The starting design is a 63-residue minibinder with two helices, set against a DUF5348 domain-containing protein from Desulforamulus reducens.

Target: MVVFFWPGSACFLQRSWFLIFYEEAVMTKVKELVNNKQVELDRLTDVCESYLDDINILSQAVDYLLQQRSEGKLSQVHGGQFRLEGEDILLKEGYPLEVLIEDNGVTGWQIGRLMFDHTKDEYYFIGHGSKRYMLKPGMLAAVRLQSIYGQSSCQSHHS

Starting binder: MNKLYEKILQLYEKMDKIWIKFKILEPVTPPGDEFKEYARSAYERAYKKFIQLLRFIKKLLKQ

Backbone model:
Amino acid sequence: MVVFFWPGSACFLQRSWFLIFYEEAVMTKVKELVNNKQVELDRLTDVCESYLDDINILSQAVDYLLQQRSEGKLSQVHGGQFRLEGEDILLKEGYPLEVLIEDNGVTGWQIGRLMFDHTKDEYYFIGHGSKRYMLKPGMLAAVRLQSIYGQSSCQSHHS
Amino acid sequence: MNKLYEKILQLYEKMDKIWIKFKILEPVTPPGDEFKEYARSAYERAYKKFIQLLRFIKKLLKQ
């Protein structure tokens, strides 16, 4: 038998190993453990709950990345709102937004949210590390269309 | 008893679903996409933690 193990397929082989490890033998022993070590089992259950929380955060991040992405330059319309050039989308407060940011000599994409400063009546970007960045026309930005629909989230439609 | 079993099963199912999502994501993102690689690194860390959990449970079952 030839082993079909390649670096690019390591996750598939690990899934198969997990299925073999997980199924019958492990579950029989877990049931036996429950009868003898309740305190230890409660601790392990709490550990698993913490792992589930981390996994849910990761799942949400991957779901975001799976959404369609529209990239363009920011332009500013009347009232100080921003939109992406080439898209008929006005960016609203709270929208997830990706912006190409230069900070301390490093230029890179940041994922964050569009926010509104009620004191200055202007929009700004909250990026990585909760840092606040001023938005200007001509900056390169991107939105994900499904996240925009999800963020209009009040489930109200304008009539 | 069933609580631990249920949580391990949930972990496996969620890890499997995320792996499938990465397979869908791979062809629609550029190679070396920063956000994809960050999420992949986070998945790899979570997978290692899950394997370590299974090994720890195996040790408890042996006494």
């Amino acid at each position: 038998m030839v082993v079909f193990f390649w670096p690019g397929s390591a996750c598939f082989l690990q899934r198969s190993w997990f299925l073999i490890f997980y199924e019958e033998a492990v579950m029989t022993k877990v049931k036996e453990l429950v009868n003898n070590k309740q305190v230890e089992l409660d601790r392990l259950t709490d550990v698993c709950e913490s792992y589930l929380d981390d996994i849910n955060i990761l799942s949400q991040a991957v779901d975001y990345l799976l959404q369609q992405r529209s990239e363009g330059k920011l332009s500013q319309v009347h009232g100080g709102q921003f939109r992406l050039e080439g898209e008929d989308i006005l960016l609203k407060e709270g929208y997830p937004l990706e912006v190409l940011i230069e900070d301390n000599g490093v230029t890179g994409w940041q994922i964050g949210r569009l926010m509104f400063d009620h004191t200055k009546d202007e929009y700004y970007f909250i990026g990585h590390g909760s840092k606040r960045y001023m938005l200007k026309p001509g900056m390169l930005a991107a939105v994900r269309l499904q996240s925009i629909y999800g963020q209009s989230s009040c489930q109200s439609h304008h009539s | 008893m069933n609580k631990l079993y249920e949580k391990i099963l949930q972990l496996y199912e969620k890890m499997d679903k995320i792996w499938i999502k990465f397979k869908i994501l791979e062809p629609v993102t550029p190679p070396g996409d920063e956000f994809k690689e960050y999420a992949r690194s986070a998945y790899e860390r979570a997978y290692k933690k899950f394997i370590q959990l299974l090994r720890f449970i195996k040790k408890l079952l042996k006494q």

Binder helix 1 runs along a target helix, from around Leu44 to Leu66. Helix 2 meets the same stretch and reaches target Trp109, Gln110 and Ile111 in a strand. Every structure and binding outcome here is computed; none was measured.

## Variant 1

By the model, p.Tyr5Phe/p.Asp16Glu/p.Ala42Ile is less likely to bind than its parent, the starting design. In helix 1, Tyr5 lay against target Met27 and Val30, and Asp16 formed a salt bridge with target Arg15. In helix 2, Ala42 grazed target Leu58. The variant cannot be placed reliably, so its new contacts are unknown.

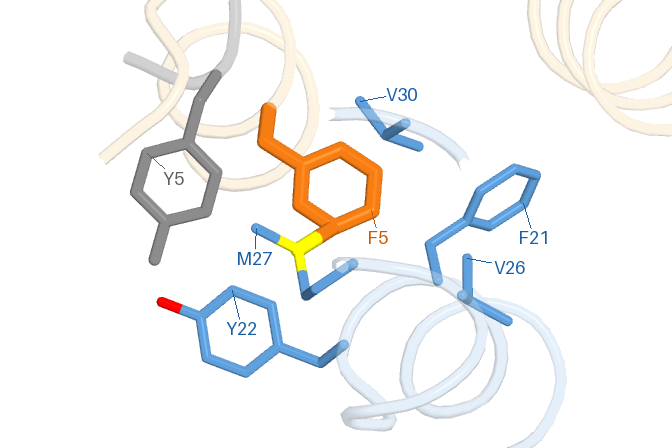
p.Tyr5Phe near target Met27 and Val30, with the old side chain gray, the new one orange and target residues blue. The close-ups each come from a single predicted structure, whose polar contacts are dashed; the description keeps to bonds found in a majority of the models.

## Variant 2

The helix 1 replacements p.Leu4Ala/p.Leu9Ile/p.Tyr12Lys make predicted binding less likely. Leu4 covered target Leu44, Leu9 met target Tyr22, and Tyr12 met target Phe18 and Leu19. No dependable pose emerges, though alanine and lysine plausibly offer these nonpolar partners less to rest against.

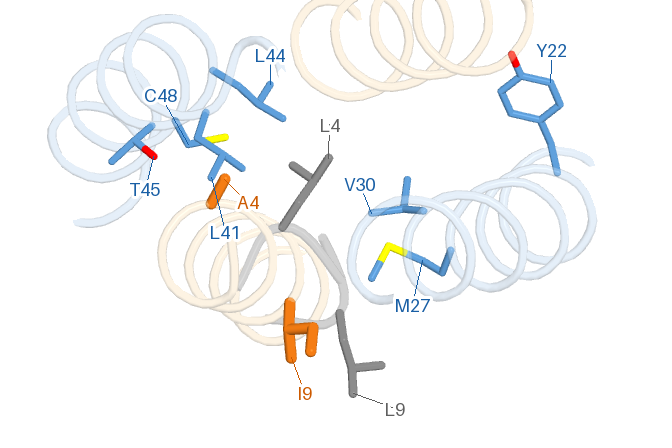
p.Leu4Ala and p.Leu9Ile near target Tyr22 and Leu44.

## Variant 3

With p.Asp16Gly/p.Leu53Gly/p.Gln63Lys, binding is less likely in the model. Glycine removes the side chains that met target Arg15 and Tyr51, and its flexibility may weaken both helices. Terminal Gln63 only skimmed target Lys37. The variant's placement is uncertain.

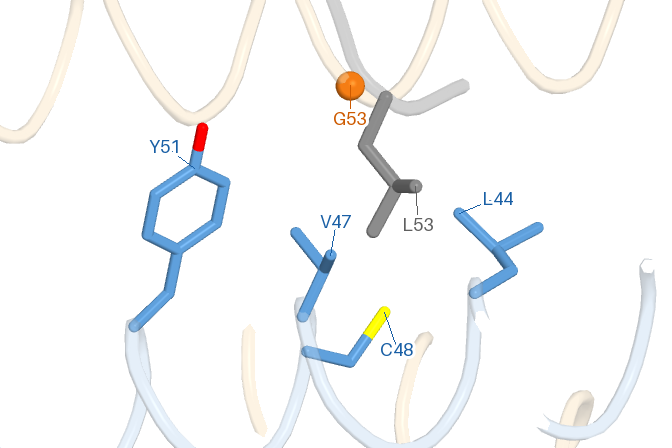
p.Leu53Gly near target Cys48 and Tyr51.

## Variant 4

The model finds p.Tyr12Glu/p.Asp16Leu about as likely to bind as the parent. Glu12 keeps target Leu19 but loses Phe18, while Leu16 merely brushes target Arg15. Neither the ring nor the salt bridge on this side of helix 1 appears essential. The starting design remains the parent.

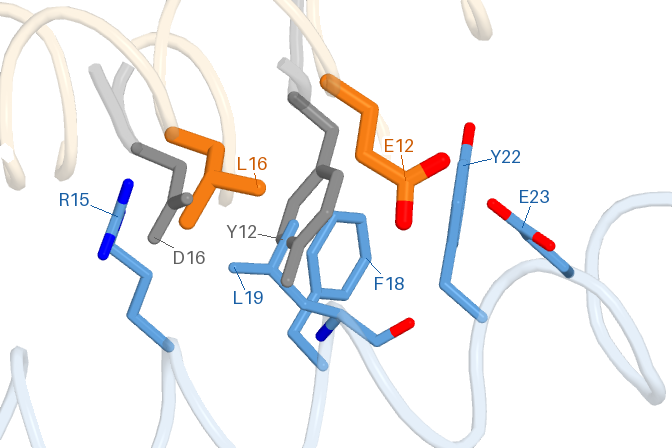
p.Tyr12Glu and p.Asp16Leu near target Arg15, Phe18 and Leu19.

## Variant 5

Predicted binding is far less likely for p.Phe22Val/p.Ala42Arg/p.Leu53Gln, which finds no trustworthy pose. Valine shrinks the helix 1 side chain that covered target Val62. In helix 2, a large cation replaces the alanine near target Leu58, and a polar amide replaces the leucine against target Tyr51. Any of these could spoil nonpolar packing.

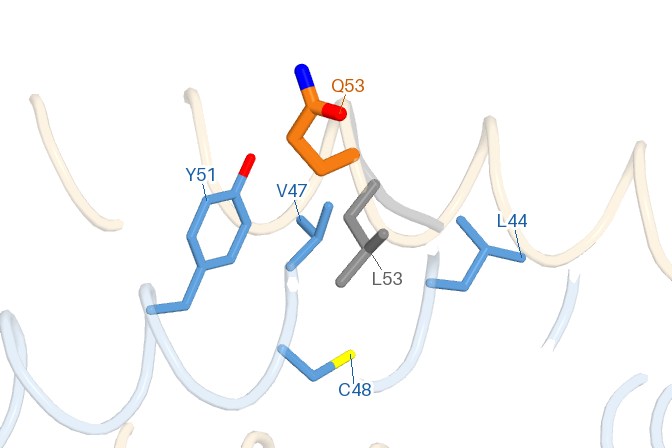
p.Leu53Gln near target Cys48 and Tyr51, with the variant laid onto the parent's pose.

## Variant 6

For p.Gln10Met/p.Ile18Met/p.Ile57Thr, the modelled likelihood of binding is essentially unchanged. In helix 1, Met10 keeps target Leu52, and flexible Met18 adds target Ile55 and Val62 to Leu58 and Ser59. Thr57 meets target Leu44, but elsewhere helix 2 releases target Phe21 and Leu33. Gains and losses may cancel, and the parent stays.

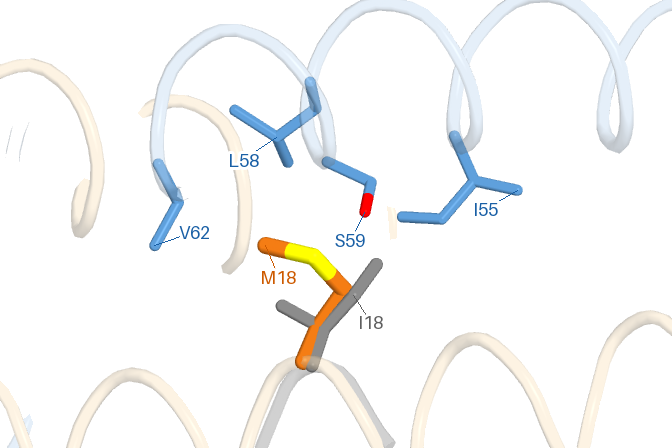
p.Ile18Met among target Ile55, Leu58, Ser59 and Val62.

## Variant 7

By the model, p.Leu9Met/p.Asp16Glu/p.Ala42Pro is much less likely to bind. The parent's residues met target Tyr22, Arg15 and, faintly, Leu58; the variant has no credible placement. The first two replacements are conservative, so suspicion falls on proline, which lacks the backbone NH that helix 2 needs.

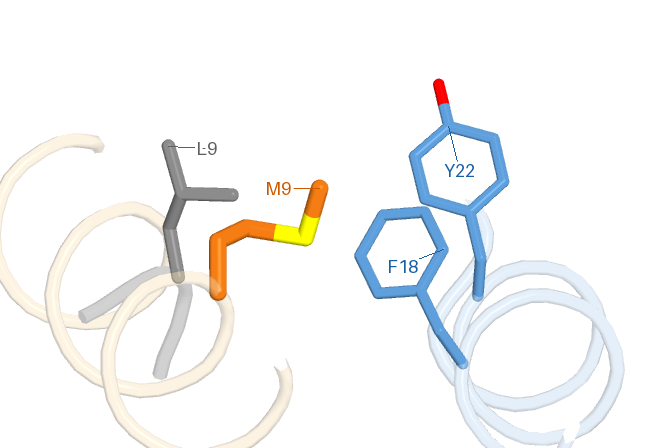
p.Leu9Met near target Phe18 and Tyr22.

## Variant 8

The model makes p.Lys7Leu/p.Met15Leu/p.Ile57Tyr more likely to bind, and it becomes the parent. In helix 1, Leu7 gives up lysine's salt bridge to target Glu49 and its contact with Leu52, but lies against Cys48 and Glu49. Leu15 keeps target Ile55. In helix 2, Tyr57 rests on target Leu44, which isoleucine only grazed.

The pose shifts, bringing binder Leu4 onto target Thr45 and Cys48 while contacts with target Arg15, Phe18 and Met27 disappear. Closer nonpolar packing along the target helix may explain the gain.

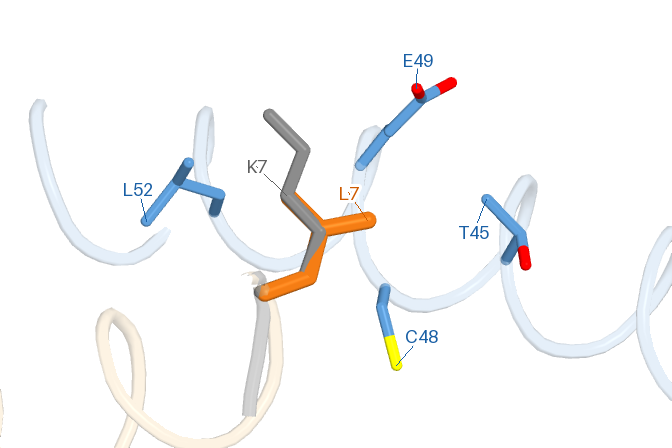
p.Lys7Leu near target Cys48 and Glu49, with the old binder laid onto the new pose.

## Variant 9

Binding becomes less likely, by the model, with p.Leu7Ile/p.Ala39Gly/p.Tyr47Trp. Ile7 keeps target Cys48 and Glu49. In helix 2, Gly39 retains only a faint touch on target Leu65, and Trp47, like tyrosine, skims target Tyr51. The binder shifts, gaining a salt bridge to target Arg144 but losing contacts with Leu58, Leu65 and Leu66, perhaps a poor exchange.

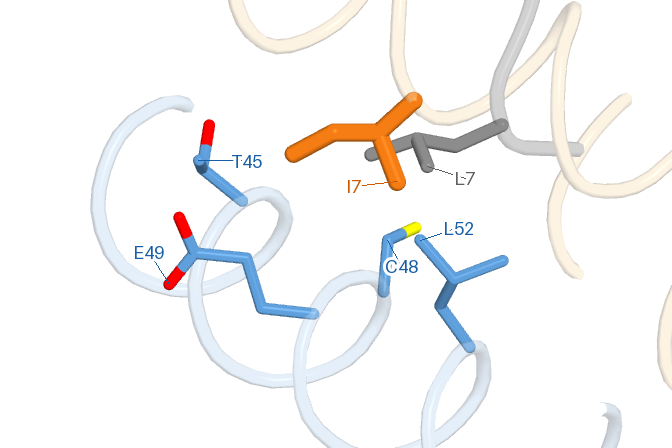
p.Leu7Ile near target Cys48 and Glu49.

## Variant 10

The replacements p.Leu11Phe/p.Ile18Val/p.Ala46Pro leave the binder far less likely to bind in the model, with its pose unresolved. In helix 1, Leu11 sat among target Cys48, Tyr51 and Leu52, where a ring may be crowded, and Ile18 met target Leu58 and Ser59. Proline could distort helix 2 just where Ala46 made a backbone hydrogen bond with target Tyr51.

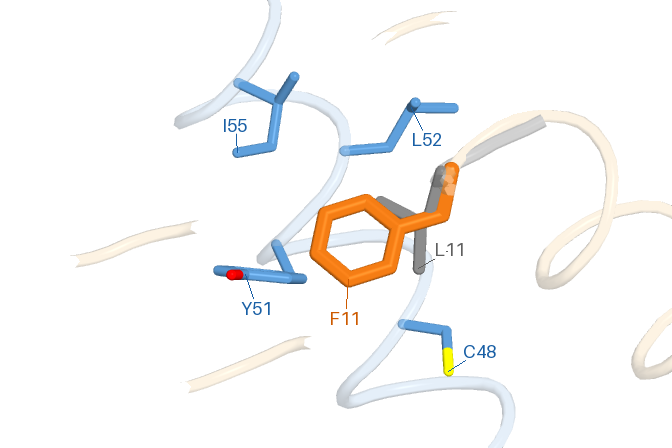
p.Leu11Phe among target Cys48, Tyr51 and Leu52, with the variant laid onto the parent's pose.

## Variant 11

With p.Leu11Ser/p.Val28Leu, predicted binding is more likely, and both helix 1 replacements are carried forward. Ser11 keeps target Tyr51 but loses Cys48 and Leu52. Leu28 brushes target Leu66, whereas valine had no steady partner. A smaller residue 11 may let the binder settle into its shifted pose, but the contacts alone do not explain the gain.

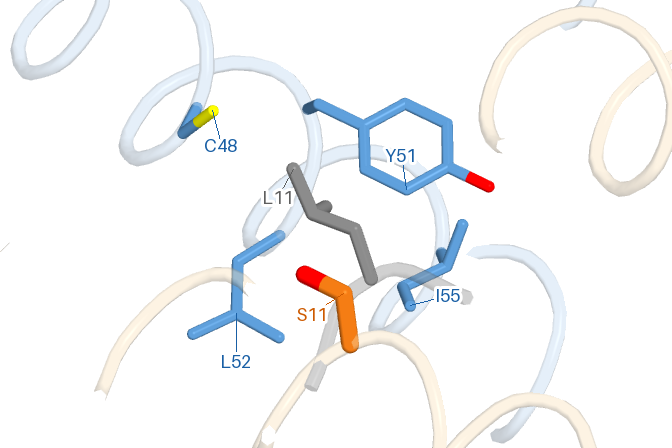
p.Leu11Ser near target Cys48, Tyr51 and Leu52.

## Variant 12

By the model, p.Lys3Arg/p.Ala46Leu/p.Leu60Ile is more likely to bind, making it the new parent. Arg3, in helix 1, keeps the salt bridge to target Glu49 but leaves Thr45. In helix 2, Leu46 preserves the backbone hydrogen bond with target Tyr51 and spreads over Tyr51, Asp54, Ile55 and Leu58. Ile60 trades target Leu44 for Lys37 as the pose shifts. Leucine's wider coverage is a plausible cause, though it is not tested alone.

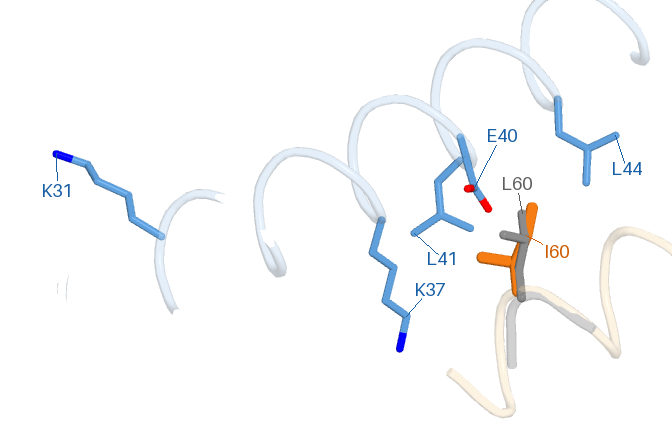
p.Leu60Ile near target Lys37, Glu40, Leu41 and Leu44.

## Variant 13

The helix 1 pair p.Gln10Glu/p.Lys17Ile leaves predicted binding about as likely as before and is not kept. Glu10 meets target Leu52 as the similarly shaped glutamine did, and position 17 has no lasting partner either way. Binder Lys21 loses its hydrogen bond to target Ser59 at no evident cost.

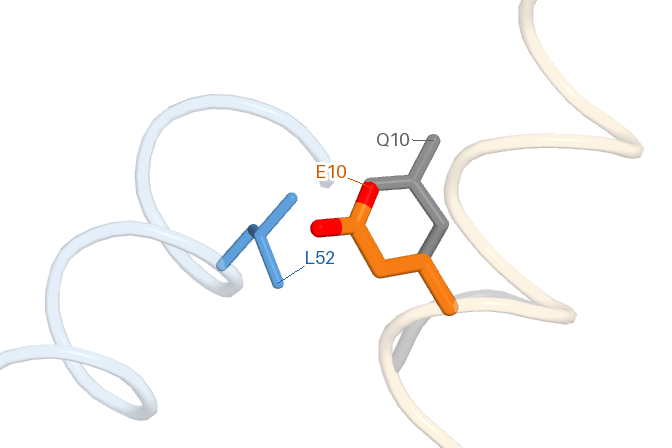
p.Gln10Glu beside target Leu52.

## Variant 14

The model rates p.Glu26Tyr/p.Phe35Ala/p.Leu61Met less likely to bind. Phe35, in helix 2, spanned target Leu65, Trp109, Gln110 and Ile111; alanine reaches only Ile111. Position 26 makes no steady contact before or after, and Met61 adds just a light touch on target Leu41. Removing the ring from its largely nonpolar site is the likeliest cause.

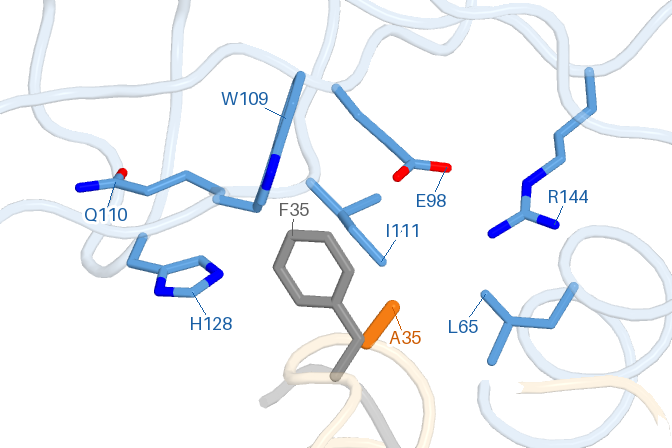
p.Phe35Ala near target Leu65, Trp109, Gln110 and Ile111.

## Variant 15

For p.Arg3Tyr/p.Tyr43His/p.Leu61Met, modelled binding is more likely, and all three replacements pass to the new parent. Tyr3 exchanges arginine's salt bridge with target Glu49 for a hydrogen bond and lays its ring against Thr45 and Glu49. In helix 2, His43 keeps target Leu58, and Met61 grazes target Lys37 and Leu41. Elsewhere, binder Phe35 gains target Trp6 and His128, and binder Tyr38 gains target Phe5, which may also help.

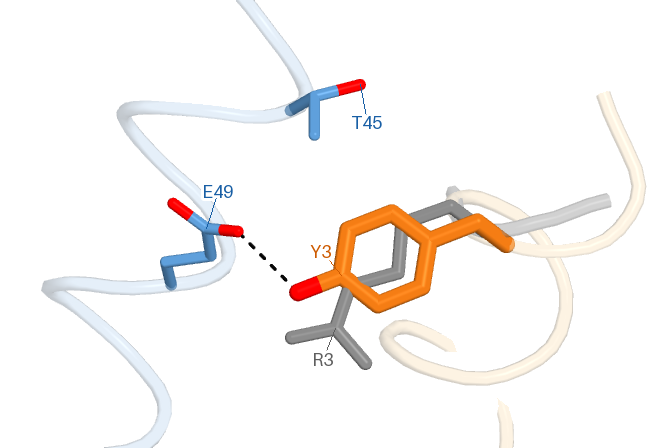
p.Arg3Tyr near target Thr45 and Glu49, with the old binder laid onto the new pose.

## Variant 16

In helix 2, p.Leu46Val/p.Leu53His makes predicted binding far less likely. Shorter Val46 keeps target Tyr51 and Ile55 but loses Asp54 and Leu58. His53 leaves target Trp17, Cys48 and Tyr51 for Leu44 and Val47. The pose shifts, and binder Phe35 loses target Trp6 and His128. Leucine's reach and nonpolar surface seem to suit these sites, though the two effects cannot be separated.

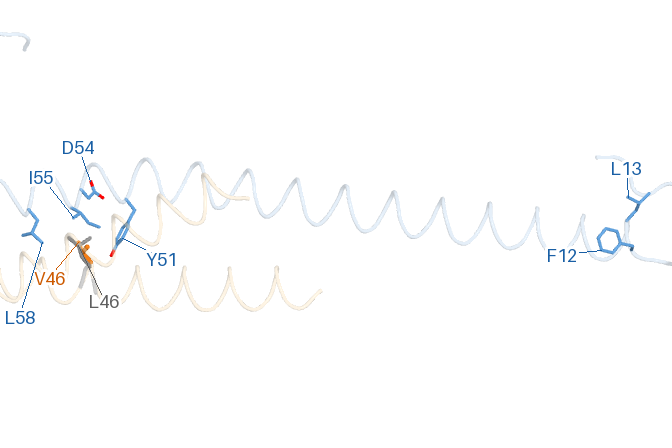
p.Leu46Val near target Tyr51, Asp54, Ile55 and Leu58.

## Variant 17

By the model, p.Tyr3Arg/p.Gln10Glu is less likely to bind. Arg3 restores the salt bridge to target Glu49 but gives up the ring's packing, including target Thr45. Glu10 still meets target Leu52, while distant contacts with target Phe5 and Trp6 vanish. Since Glu10 appeared tolerable in variant 13, losing tyrosine is the more probable cause.

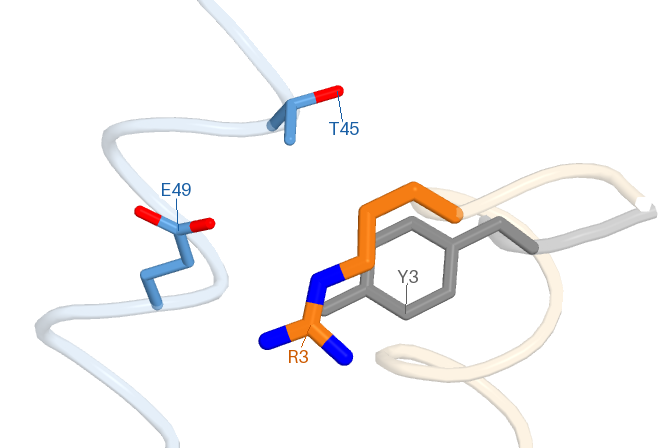
p.Tyr3Arg near target Thr45 and Glu49.

## Variant 18

Binding is much less likely in the model with p.Leu28Glu/p.Phe56Trp. In helix 1, Glu28 loses leucine's light touch on target Leu66. In helix 2, Trp56 keeps target Leu44, adds Arg43 and Val47, and hydrogen-bonds to Glu40. Yet contacts with target Phe5 and Trp6 go, as does the hydrogen bond to Ser59. Local gains may come at the expense of the overall fit.

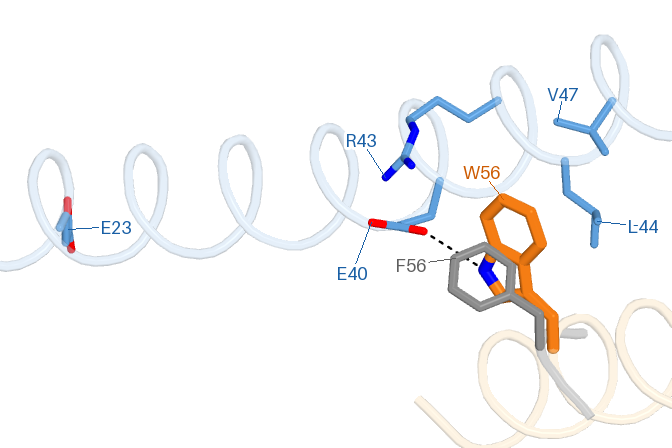
p.Phe56Trp near target Glu40, Arg43, Leu44 and Val47.

## The final design

Variant 15 is the best overall, combining the replacements kept from variants 8, 11, 12 and 15. Its interface is confidently predicted, and by the model it is far more likely to bind than the starting design.

Final binder: MNYLYELILQSYEKLDKIWIKFKILEPLTPPGDEFKEYARSAHERLYKKFIQLLRFYKKIMKQ

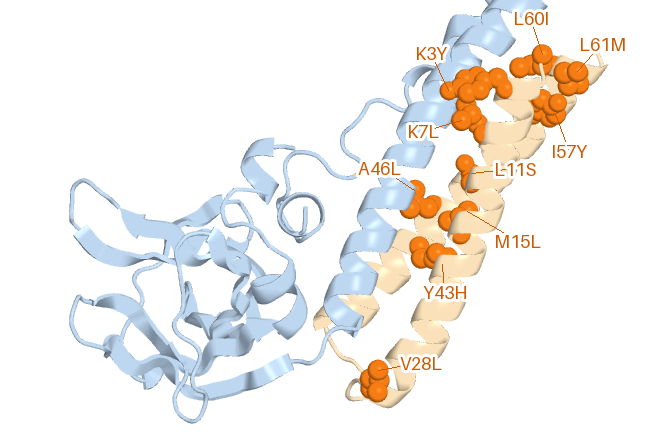
The final complex, with the target pale blue, the binder pale orange and side chains that differ from the start as orange spheres.

## What the target wants

The predictions favor mostly nonpolar coverage of the target helix from Leu44 to Leu66. On binder helix 1, that means tyrosine at 3, both packing and hydrogen-bonding with target Glu49, leucines at 4, 7 and 15, and a small residue at 11. Binder Ile18, Phe22, Ile24 and Leu25 continue the strip, while Lys14 and Lys21 supply polar bonds to target Asn56, Ser59 and Asp63.

On helix 2, they favor a large nonpolar ring at 35 beside target Trp109 and Ile111, leucines at 46 and 53 around target Tyr51, and Phe56 and Tyr57 against target Leu44.

They disfavor proline or glycine within the helices, bulk at 42, glycine or polar residues at 53, and the pairing of Glu28 with Trp56. The salt bridges from binder positions 3, 7 and 16 appear dispensable. Because replacements always came in groups, each single-position preference remains an inference.